The target was a head decoration protein from Brucella, and the binder was an antibody Fv.

Target sequence: MPELIMTPRDEAFLLTEANGFRSRDTITLKQSVSPYLPGSVVALVTGKYELATATNLDDGDEGLAGDLAIVARYTDAIAGDADAAAITGDAEVKDSELVLDGSIDIDDVVPLLAAKGIKVRGTV

Starting Fv: VH: EVQLVESGGGVVQPGGSLRLSCAVSGFTFNNLTIHWVRQAPGKGLDWVSLIHTEVDETYYADSVKGRFTISRDSSKNSLYLQMNSLRTEDTALYYCAKRVLRKEGSKYRYEWIWGQGTMVTVSS VL: DIQMTQSPSSLSASVGDRVTITCRASQSISSSLNWYQQKPGKAPKLLIYVASSLQSGVPSRFSGSGSGTDFTLTISSLQPEDFATYYCQQTFTLRRTFGPGTKVDIK

Computed backbone of the complex, before any changes:
Amino acid sequence: MPELIMTPRDEAFLLTEANGFRSRDTITLKQSVSPYLPGSVVALVTGKYELATATNLDDGDEGLAGDLAIVARYTDAIAGDADAAAITGDAEVKDSELVLDGSIDIDDVVPLLAAKGIKVRGTV
Amino acid sequence: EVQLVESGGGVVQPGGSLRLSCAVSGFTFNNLTIHWVRQAPGKGLDWVSLIHTEVDETYYADSVKGRFTISRDSSKNSLYLQMNSLRTEDTALYYCAKRVLRKEGSKYRYEWIWGQGTMVTVSS
Amino acid sequence: DIQMTQSPSSLSASVGDRVTITCRASQSISSSLNWYQQKPGKAPKLLIYVASSLQSGVPSRFSGSGSGTDFTLTISSLQPEDFATYYCQQTFTLRRTFGPGTKVDIK
Repeated sequence: MPELIMTPRDEAFLLTEANGFRSRDTITLKQSVSPYLPGSVVALVTGKYELATATNLDDGDEGLAGDLAIVARYTDAIAGDADAAAITGDAEVKDSELVLDGSIDIDDVVPLLAAKGIKVRGTV
Repeated sequence: EVQLVESGGGVVQPGGSLRLSCAVSGFTFNNLTIHWVRQAPGKGLDWVSLIHTEVDETYYADSVKGRFTISRDSSKNSLYLQMNSLRTEDTALYYCAKRVLRKEGSKYRYEWIWGQGTMVTVSS
Repeated sequence: DIQMTQSPSSLSASVGDRVTITCRASQSISSSLNWYQQKPGKAPKLLIYVASSLQSGVPSRFSGSGSGTDFTLTISSLQPEDFATYYCQQTFTLRRTFGPGTKVDIK
């Protein structure tokens, strides 16, 4: 039973030891004003992923909902949309490796990631 | 409106056990992230643990891991902190606290709702 | 766990003074830092979140700055109601940690 562990040192998150990640997909990242960093938590909005925020996760009821993914590698989408490798499910990630928009907190993403089979582990 | 009320504090001898309660009102119990924070008399704030009730995931500070356990009873809208093998350094006022994200017009802010605390004294 | 330190541990100041409190994390926490004010017998009150964002209802004399490992809370003109203990807290990881606190007393 493979488990993927991400670390902050890896440009690709060490999602698996040396072999491919069955939890990885290619996703389309929406054009952005700054690059997507490894570990960026992104939300599906109208067929494309963009940085997850309180706005795009707003469920209309003072809750948050959405389909999340985690960007695996530095991805420059400044000139336009870009395809990127992302963690879309069946993985374990370290809480300290996630890059979140300032409008949301790790507590907001844990249950949404768990719904995708992505477990967030605390340090130590 | 969300309210948290702690109870169950008291005086116990070292090595004893105590169960604290956090009664939650003002929203649906199924979607809570609740933190326990303690403060020894005259000392600073010390994070203890959290639970994400939607996915039943719990996390603990190293100082209490293996001795403290969070549980919940959704039929009573309550969270519990079971404290075993108590030590004199566990003497503190114990708070439960919830992070709430509020929508104000087109902007989002978050606030923390704290209970009043319940006092635990561990002494011979 | 990420360890947080604060400086100074205490200070004495007069109404109208500019007060600066610093907080340092043992590793980068990006901007995931809260500042709290606590008065005796009360639960902590959130002042600043995400290093520099002012909580609703908090006076504009409070400001926060910093990222990475070094953070600052500034009170531009101290008021009588600002005498309290101030705590930083990292929110970068699930196991949140608080700084030891800075007590601001009347001179």

The site was an acidic patch of helices and loops, including target Asp95, Asp105, Asp107 and Asp108, with nonpolar Ile106, Val110 and Pro111 alongside. Numbering ran sequentially along each chain. All structures and binding effects were model predictions, and experiments might show otherwise. Each design was built on the baseline, the best sequence so far, initially the starting Fv.

In design 1, heavy-chain p.Val55Lys and p.Glu57Trp with light-chain p.Arg95Gln seemed to diminish predicted affinity sharply. Heavy-chain Val55 had rested against target Pro111 and Ala114, heavy-chain Glu57 had grazed target Val110 and Lys119, and light-chain Arg95 had hydrogen-bonded to the target Thr123 backbone. Added charge and bulk may have suited the nonpolar patch poorly, but no reliable pose emerged to show this.

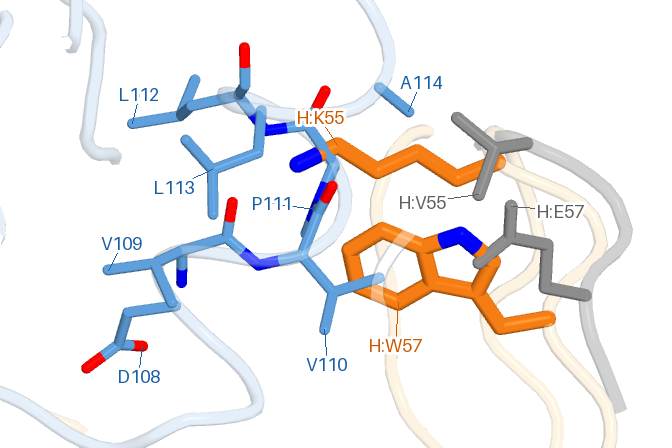
Heavy-chain p.Val55Lys and p.Glu57Trp overlaid on the baseline pose near target Val110, Pro111 and Ala114, with old side chains gray, new ones orange and target residues blue. In every panel, a dashed line is a polar contact in that particular model; the text goes by what most predictions agree on, which may be fewer bonds.

For design 2, heavy-chain p.Leu101Ser with light-chain p.Phe92Tyr and p.Thr93Ala, the call was that predicted binding was far down. Serine lost leucine's contact with target Leu64, and alanine kept threonine's contact with target Ser96 but not Asp95. Tyrosine stayed against target Ser96 and added a hydrogen bond to the Leu98 backbone, which apparently could not offset the lost packing.

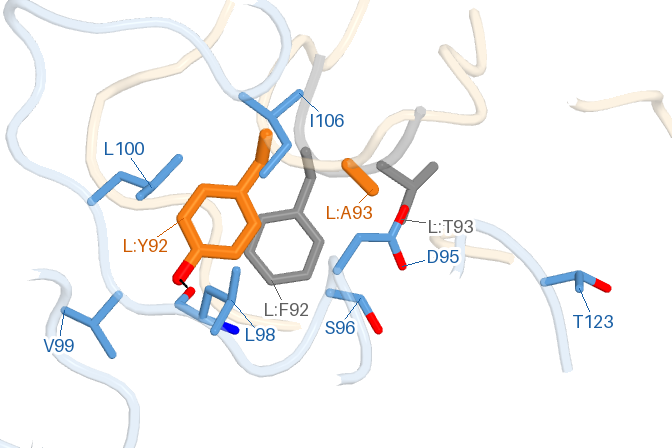
Light-chain p.Phe92Tyr and p.Thr93Ala near target Asp95, Ser96 and Leu98.

Looking at design 3, heavy-chain p.Glu54Val and p.Lys103Asn with light-chain p.Leu94Asp, the computed verdict was strongly unfavorable. The original glutamate had brushed target Pro111, the lysine had paired with target Asp58, and the leucine had nestled against target Asp95 and Ile106. The variant could not be placed with confidence. A new carboxylate beside target Asp95 was a plausible liability, though it was not tested alone.

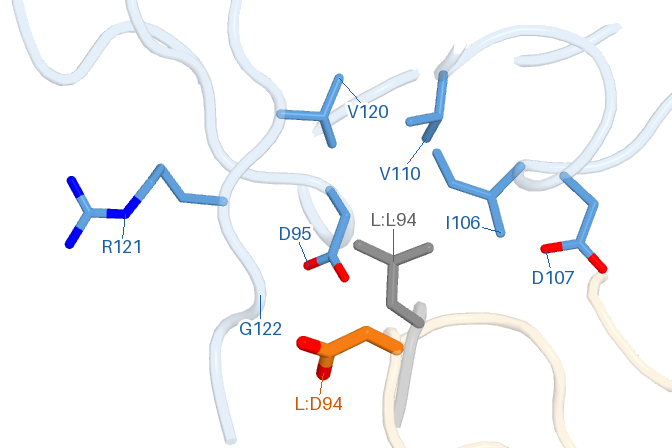
Light-chain p.Leu94Asp near target Asp95 and Ile106.

Design 4 evaluated heavy-chain p.Thr33Asp, p.Val55Ser and p.Arg99Tyr, and was predicted to bind far more weakly than the baseline. Threonine had touched target Asp107, valine had covered target Pro111 and Ala114, and arginine had formed salt bridges with target Asp105 and Asp108. No dependable pose was found, perhaps because the binder became more negative opposite an acidic surface.

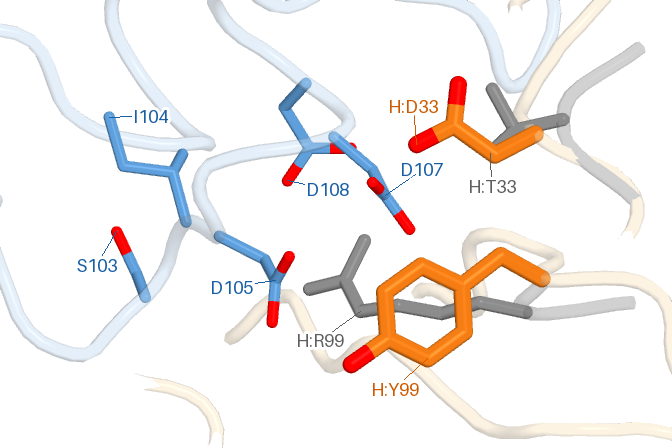
Heavy-chain p.Arg99Tyr and p.Thr33Asp overlaid on the baseline pose near target Asp105, Asp107 and Asp108.

In design 5, the modelled interaction with a variant carrying heavy-chain p.Asn31Lys and p.Leu32Ile and light-chain p.Arg95Pro suffered badly. Neither heavy-chain position had held a steady contact; the lysine now paired with target Asp59, while the isoleucine stayed unengaged. Proline lost arginine's hydrogen bond to target Thr123. The pose shifted and light-chain Leu94 lost its packing against target Asp95 and Ile106, suggesting that proline had distorted the loop.

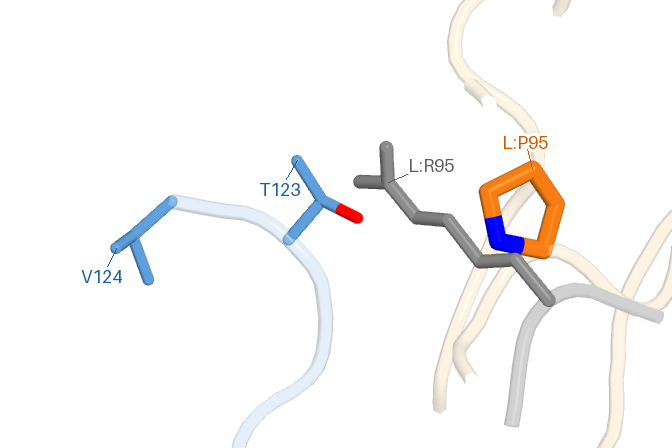
Light-chain p.Arg95Pro near target Thr123 and Val124.

Design 6, heavy-chain p.Lys103Pro in the binder, left predicted binding about as it was. Lysine's salt bridge with target Asp58 gave way to a glancing contact, so that ion pair appeared dispensable.

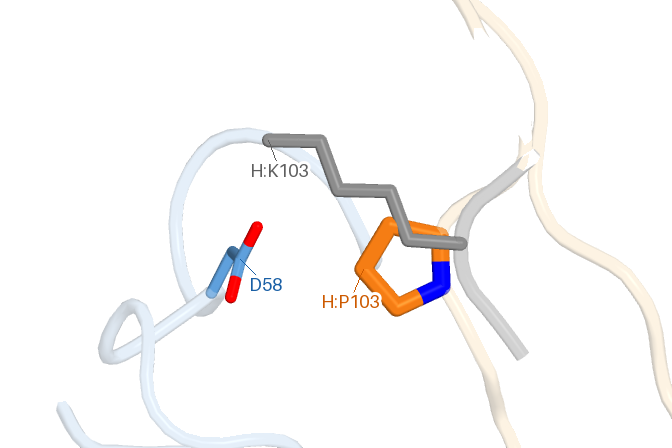
Heavy-chain p.Lys103Pro beside target Asp58.

In design 7, heavy-chain p.Arg102Lys seemed to leave predicted affinity intact. Arginine had formed a salt bridge with target Glu62, which lysine scarcely reached. Keeping the positive charge may have sufficed, or the bridge may have contributed little.

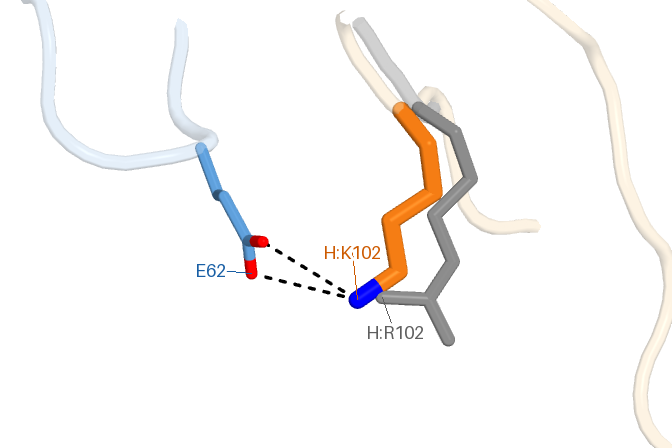
Heavy-chain p.Arg102Lys beside target Glu62.

For design 8, heavy-chain p.Leu50Gly and p.Glu57Ile with light-chain p.Leu94Asn, the call was that predicted binding was down. Glycine gave up a faint contact with target Asp107, and isoleucine skimmed target Val110 and Ala114 rather than Val110 and Lys119. Asparagine kept the backbone hydrogen bond to target Asp95 and the contact with Ile106, but no longer packed against Asp95. Heavy-chain Tyr59 also lost its hydrogen bond to the target Val120 backbone. No single substitution could be blamed.

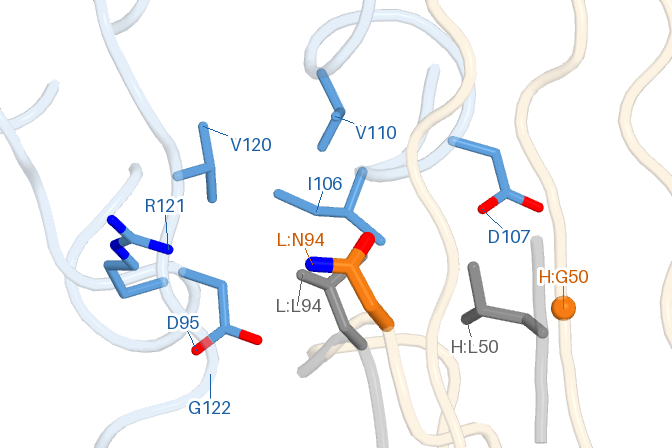
Light-chain p.Leu94Asn and heavy-chain p.Leu50Gly near target Asp95, Ile106 and Asp107.

Looking at design 9, light-chain p.Phe92Tyr alone, the computed verdict was unfavorable. The ring still lay against target Ser96 and gained a hydrogen bond to its backbone, while heavy-chain Arg99 lost packing against target Asp105. A hydroxyl must shed water to enter an interface, and the new bond may not have repaid that cost.

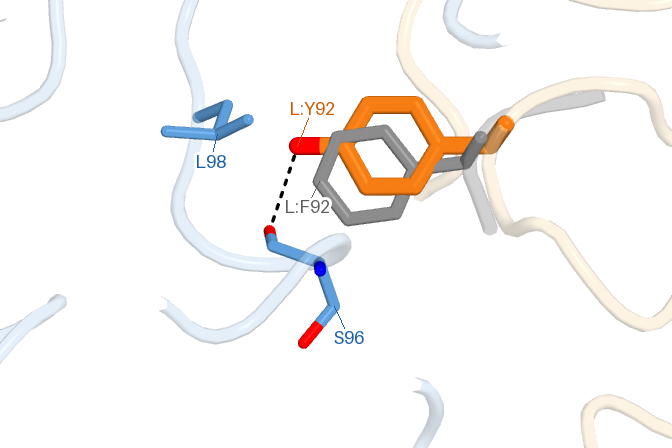
Light-chain p.Phe92Tyr near target Ser96 and Leu98.

Design 10 evaluated heavy-chain p.Arg99Lys, and was expected to bind about as strongly as the baseline. Lysine preserved the salt bridges with target Asp105 and Asp108, although packing against Asp105 lapsed and heavy-chain Val55 came away from target Pro111. Charge seemed to matter more here than arginine's shape.

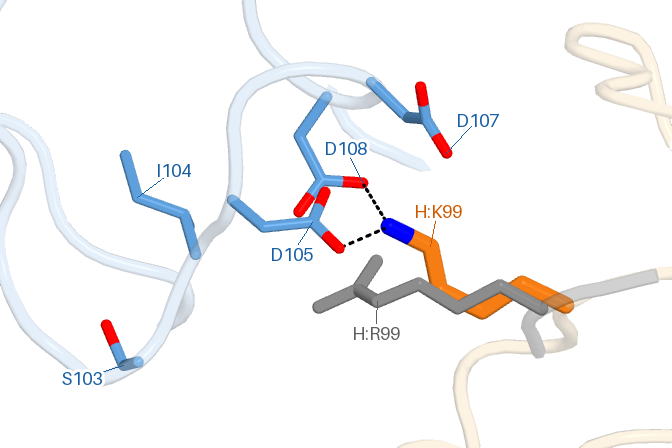
Heavy-chain p.Arg99Lys near target Asp105, Asp107 and Asp108.

In design 11, with heavy-chain p.His52Phe and p.Arg99Ala and light-chain p.Leu94Tyr, the predicted interaction suffered severely. Histidine had lain against target Asp107 and Val110. Alanine removed the charge facing target Asp105 and Asp108, and tyrosine put a large ring where leucine had met target Ile106. Without a trustworthy pose, these effects could not be separated.

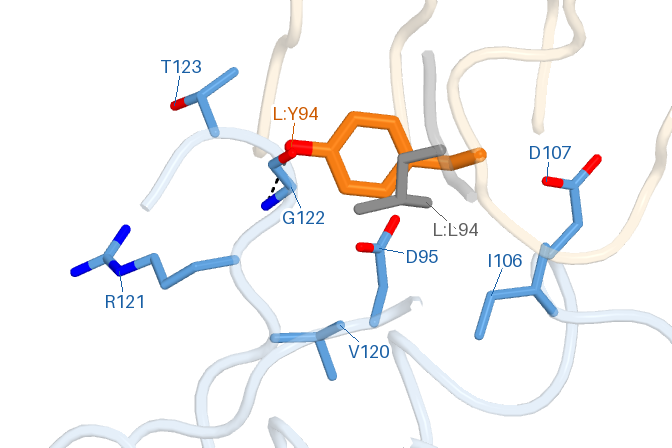
Light-chain p.Leu94Tyr near target Asp95, Ile106 and Val120.

Design 12, heavy-chain p.His35Leu in the binder, greatly weakened predicted binding. Leucine could not replace histidine's hydrogen bond to target Asp107 and made no lasting contact. Target Asp105 lost packing from heavy-chain Arg99 and its salt bridge with light-chain Arg96, and light-chain Val50 left target Gly102. The histidine probably helped to align this wider network.

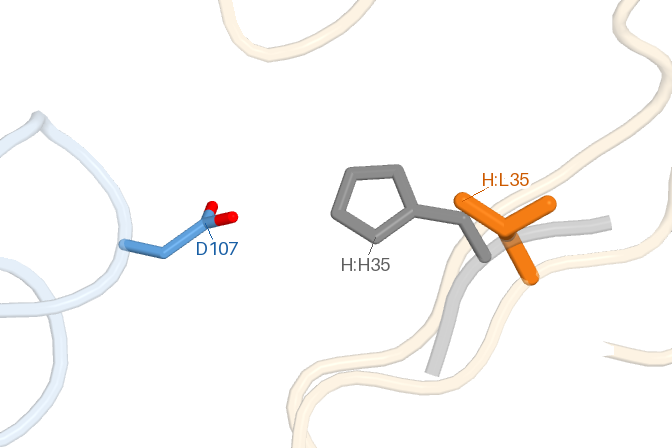
Heavy-chain p.His35Leu beside target Asp107.

In design 13, heavy-chain p.Glu54Ala seemed to leave computed affinity intact. Old and new side chains alike only grazed target Pro111, consistent with a peripheral position. Heavy-chain Tyr110 gained packing against target Asp108 without evident benefit.

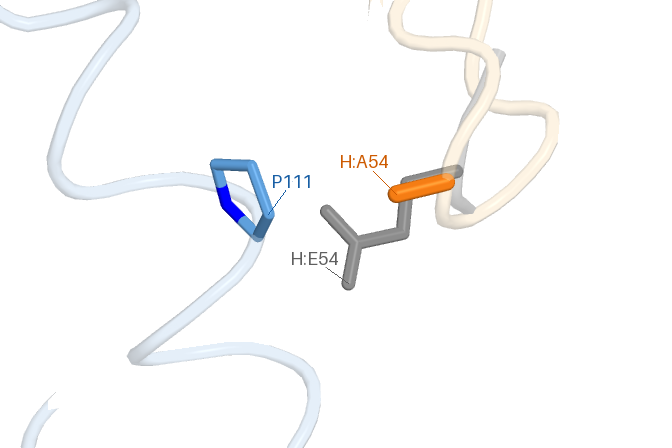
Heavy-chain p.Glu54Ala beside target Pro111.

For design 14, light-chain p.Leu94Tyr alone, the call was that predicted binding was steeply down. The backbone hydrogen bond to target Asp95 survived, but the side chain left target Asp95 and Ile106 for Val110, Val120, Arg121 and Gly122. The ring was probably too large for leucine's niche, and its new contacts did not compensate.

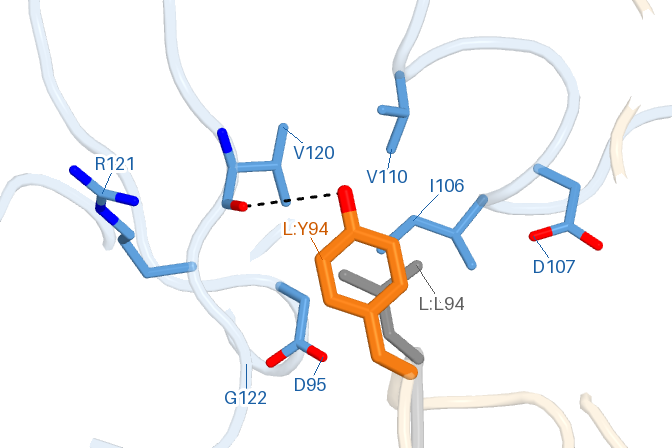
Light-chain p.Leu94Tyr among target Ile106, Val110, Val120, Arg121 and Gly122.

Looking at design 15, heavy-chain p.Thr33Pro, p.Glu54Ala and p.Glu57Ile, the computed verdict was neutral. Proline kept threonine's contact with target Asp107, alanine drifted from target Pro111, and isoleucine settled against target Val110, which glutamate had only brushed. Heavy-chain Arg99 lost packing against target Asp105, so gains and losses may have cancelled. The starting Fv was still the baseline.

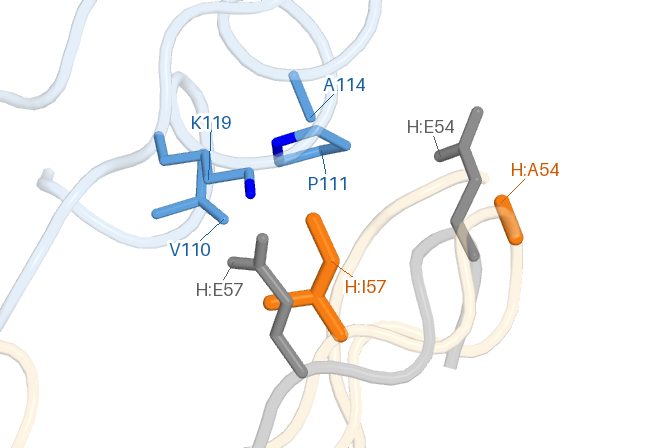
Heavy-chain p.Glu57Ile and p.Glu54Ala near target Val110, Pro111, Ala114 and Lys119.

Design 16 evaluated heavy-chain p.Tyr108Leu, and was predicted to bind more strongly than the baseline. Tyrosine had covered target Ala54, Thr55 and Asp58 and hydrogen-bonded to Asp58; leucine kept only the packing against Asp58. Elsewhere, heavy-chain Leu101 reached target Gly63, heavy-chain Tyr110 met target Asp108, and light-chain Leu94 met target Val110. The smaller side chain may have let the Fv seat more closely. This design became the baseline.

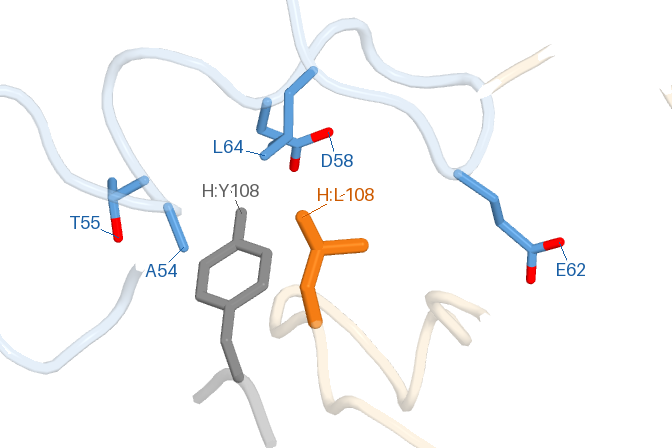
Heavy-chain p.Tyr108Leu near target Ala54, Thr55 and Asp58.

In design 17, with heavy-chain p.Asn31Lys, p.His52Phe and p.Tyr110His added, the predicted interaction benefited. Lysine made no steady contact where asparagine had grazed target Leu64. Phenylalanine gave up the hydrogen bond that histidine made to target Asp107 in this baseline, but extended its packing from target Asp107 and Val110 to Pro111. Heavy-chain His110 kept tyrosine's hydrogen bond to target Asp108 while shifting its packing to target Ile104. Heavy-chain Glu57 lost a salt bridge with target Lys119. Better nonpolar contact was a plausible cause of the gain, though no substitution was isolated. All three were carried forward.

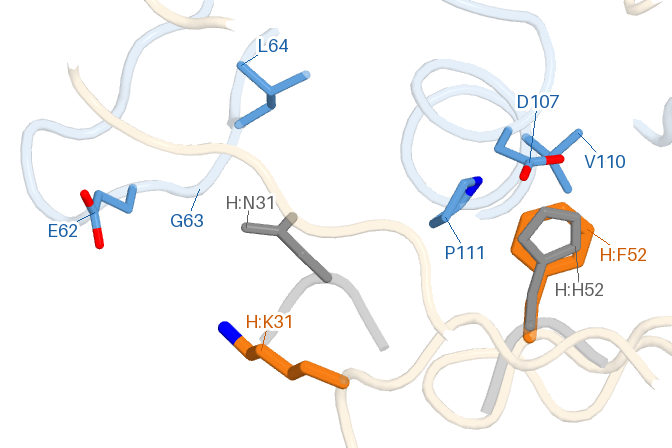
Heavy-chain p.His52Phe and p.Asn31Lys near target Leu64, Asp107, Val110 and Pro111.

The best design overall was design 17, carrying heavy-chain p.Asn31Lys, p.His52Phe, p.Tyr108Leu and p.Tyr110His with an unchanged light chain. It was predicted to bind better than the starting Fv, with a confidently modelled interface.

Final Fv: VH: EVQLVESGGGVVQPGGSLRLSCAVSGFTFNKLTIHWVRQAPGKGLDWVSLIFTEVDETYYADSVKGRFTISRDSSKNSLYLQMNSLRTEDTALYYCAKRVLRKEGSKLRHEWIWGQGTMVTVSS VL: DIQMTQSPSSLSASVGDRVTITCRASQSISSSLNWYQQKPGKAPKLLIYVASSLQSGVPSRFSGSGSGTDFTLTISSLQPEDFATYYCQQTFTLRRTFGPGTKVDIK

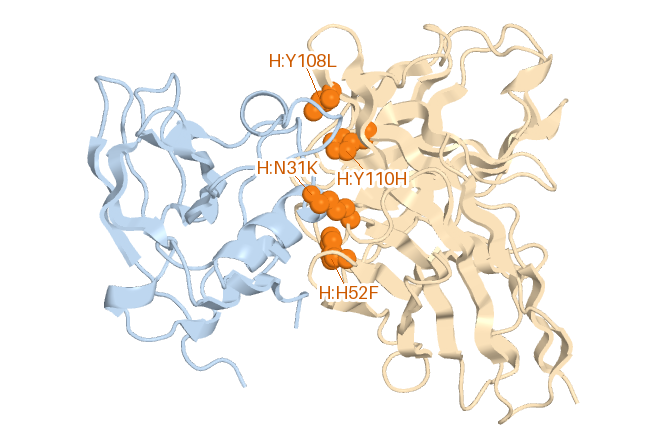
The final complex, with the target pale blue, the binder pale orange and side chains that differ from the start as orange spheres.

The predictions favored a binder that met target Asp105, Asp107 and Asp108 with hydrogen bonds and positive charge: heavy-chain His35, arginine or lysine at heavy-chain 99, and light-chain Arg96, which was never varied. Beside that core they favored nonpolar side chains of fitting size, with light-chain Leu94 against target Ile106 and light-chain Phe92 against target Ser96. At heavy-chain 108, leucine was preferred to tyrosine. Heavy-chain Phe52 and His110 were supported only as part of a group, as was keeping heavy-chain Val55 and Leu101 and light-chain Arg95. Heavy-chain positions 54, 102 and 103 tolerated the single substitutions tried.

The predictions argued against leucine at heavy-chain 35 and tyrosine at light-chain 92 or 94. Less directly, they disfavored new acidic residues facing the target's aspartates, loss of charge at heavy-chain 99 and proline at light-chain 95. Preserving the polar core and fitting the packing around it appeared to count for more than adding isolated hydrogen bonds or salt bridges.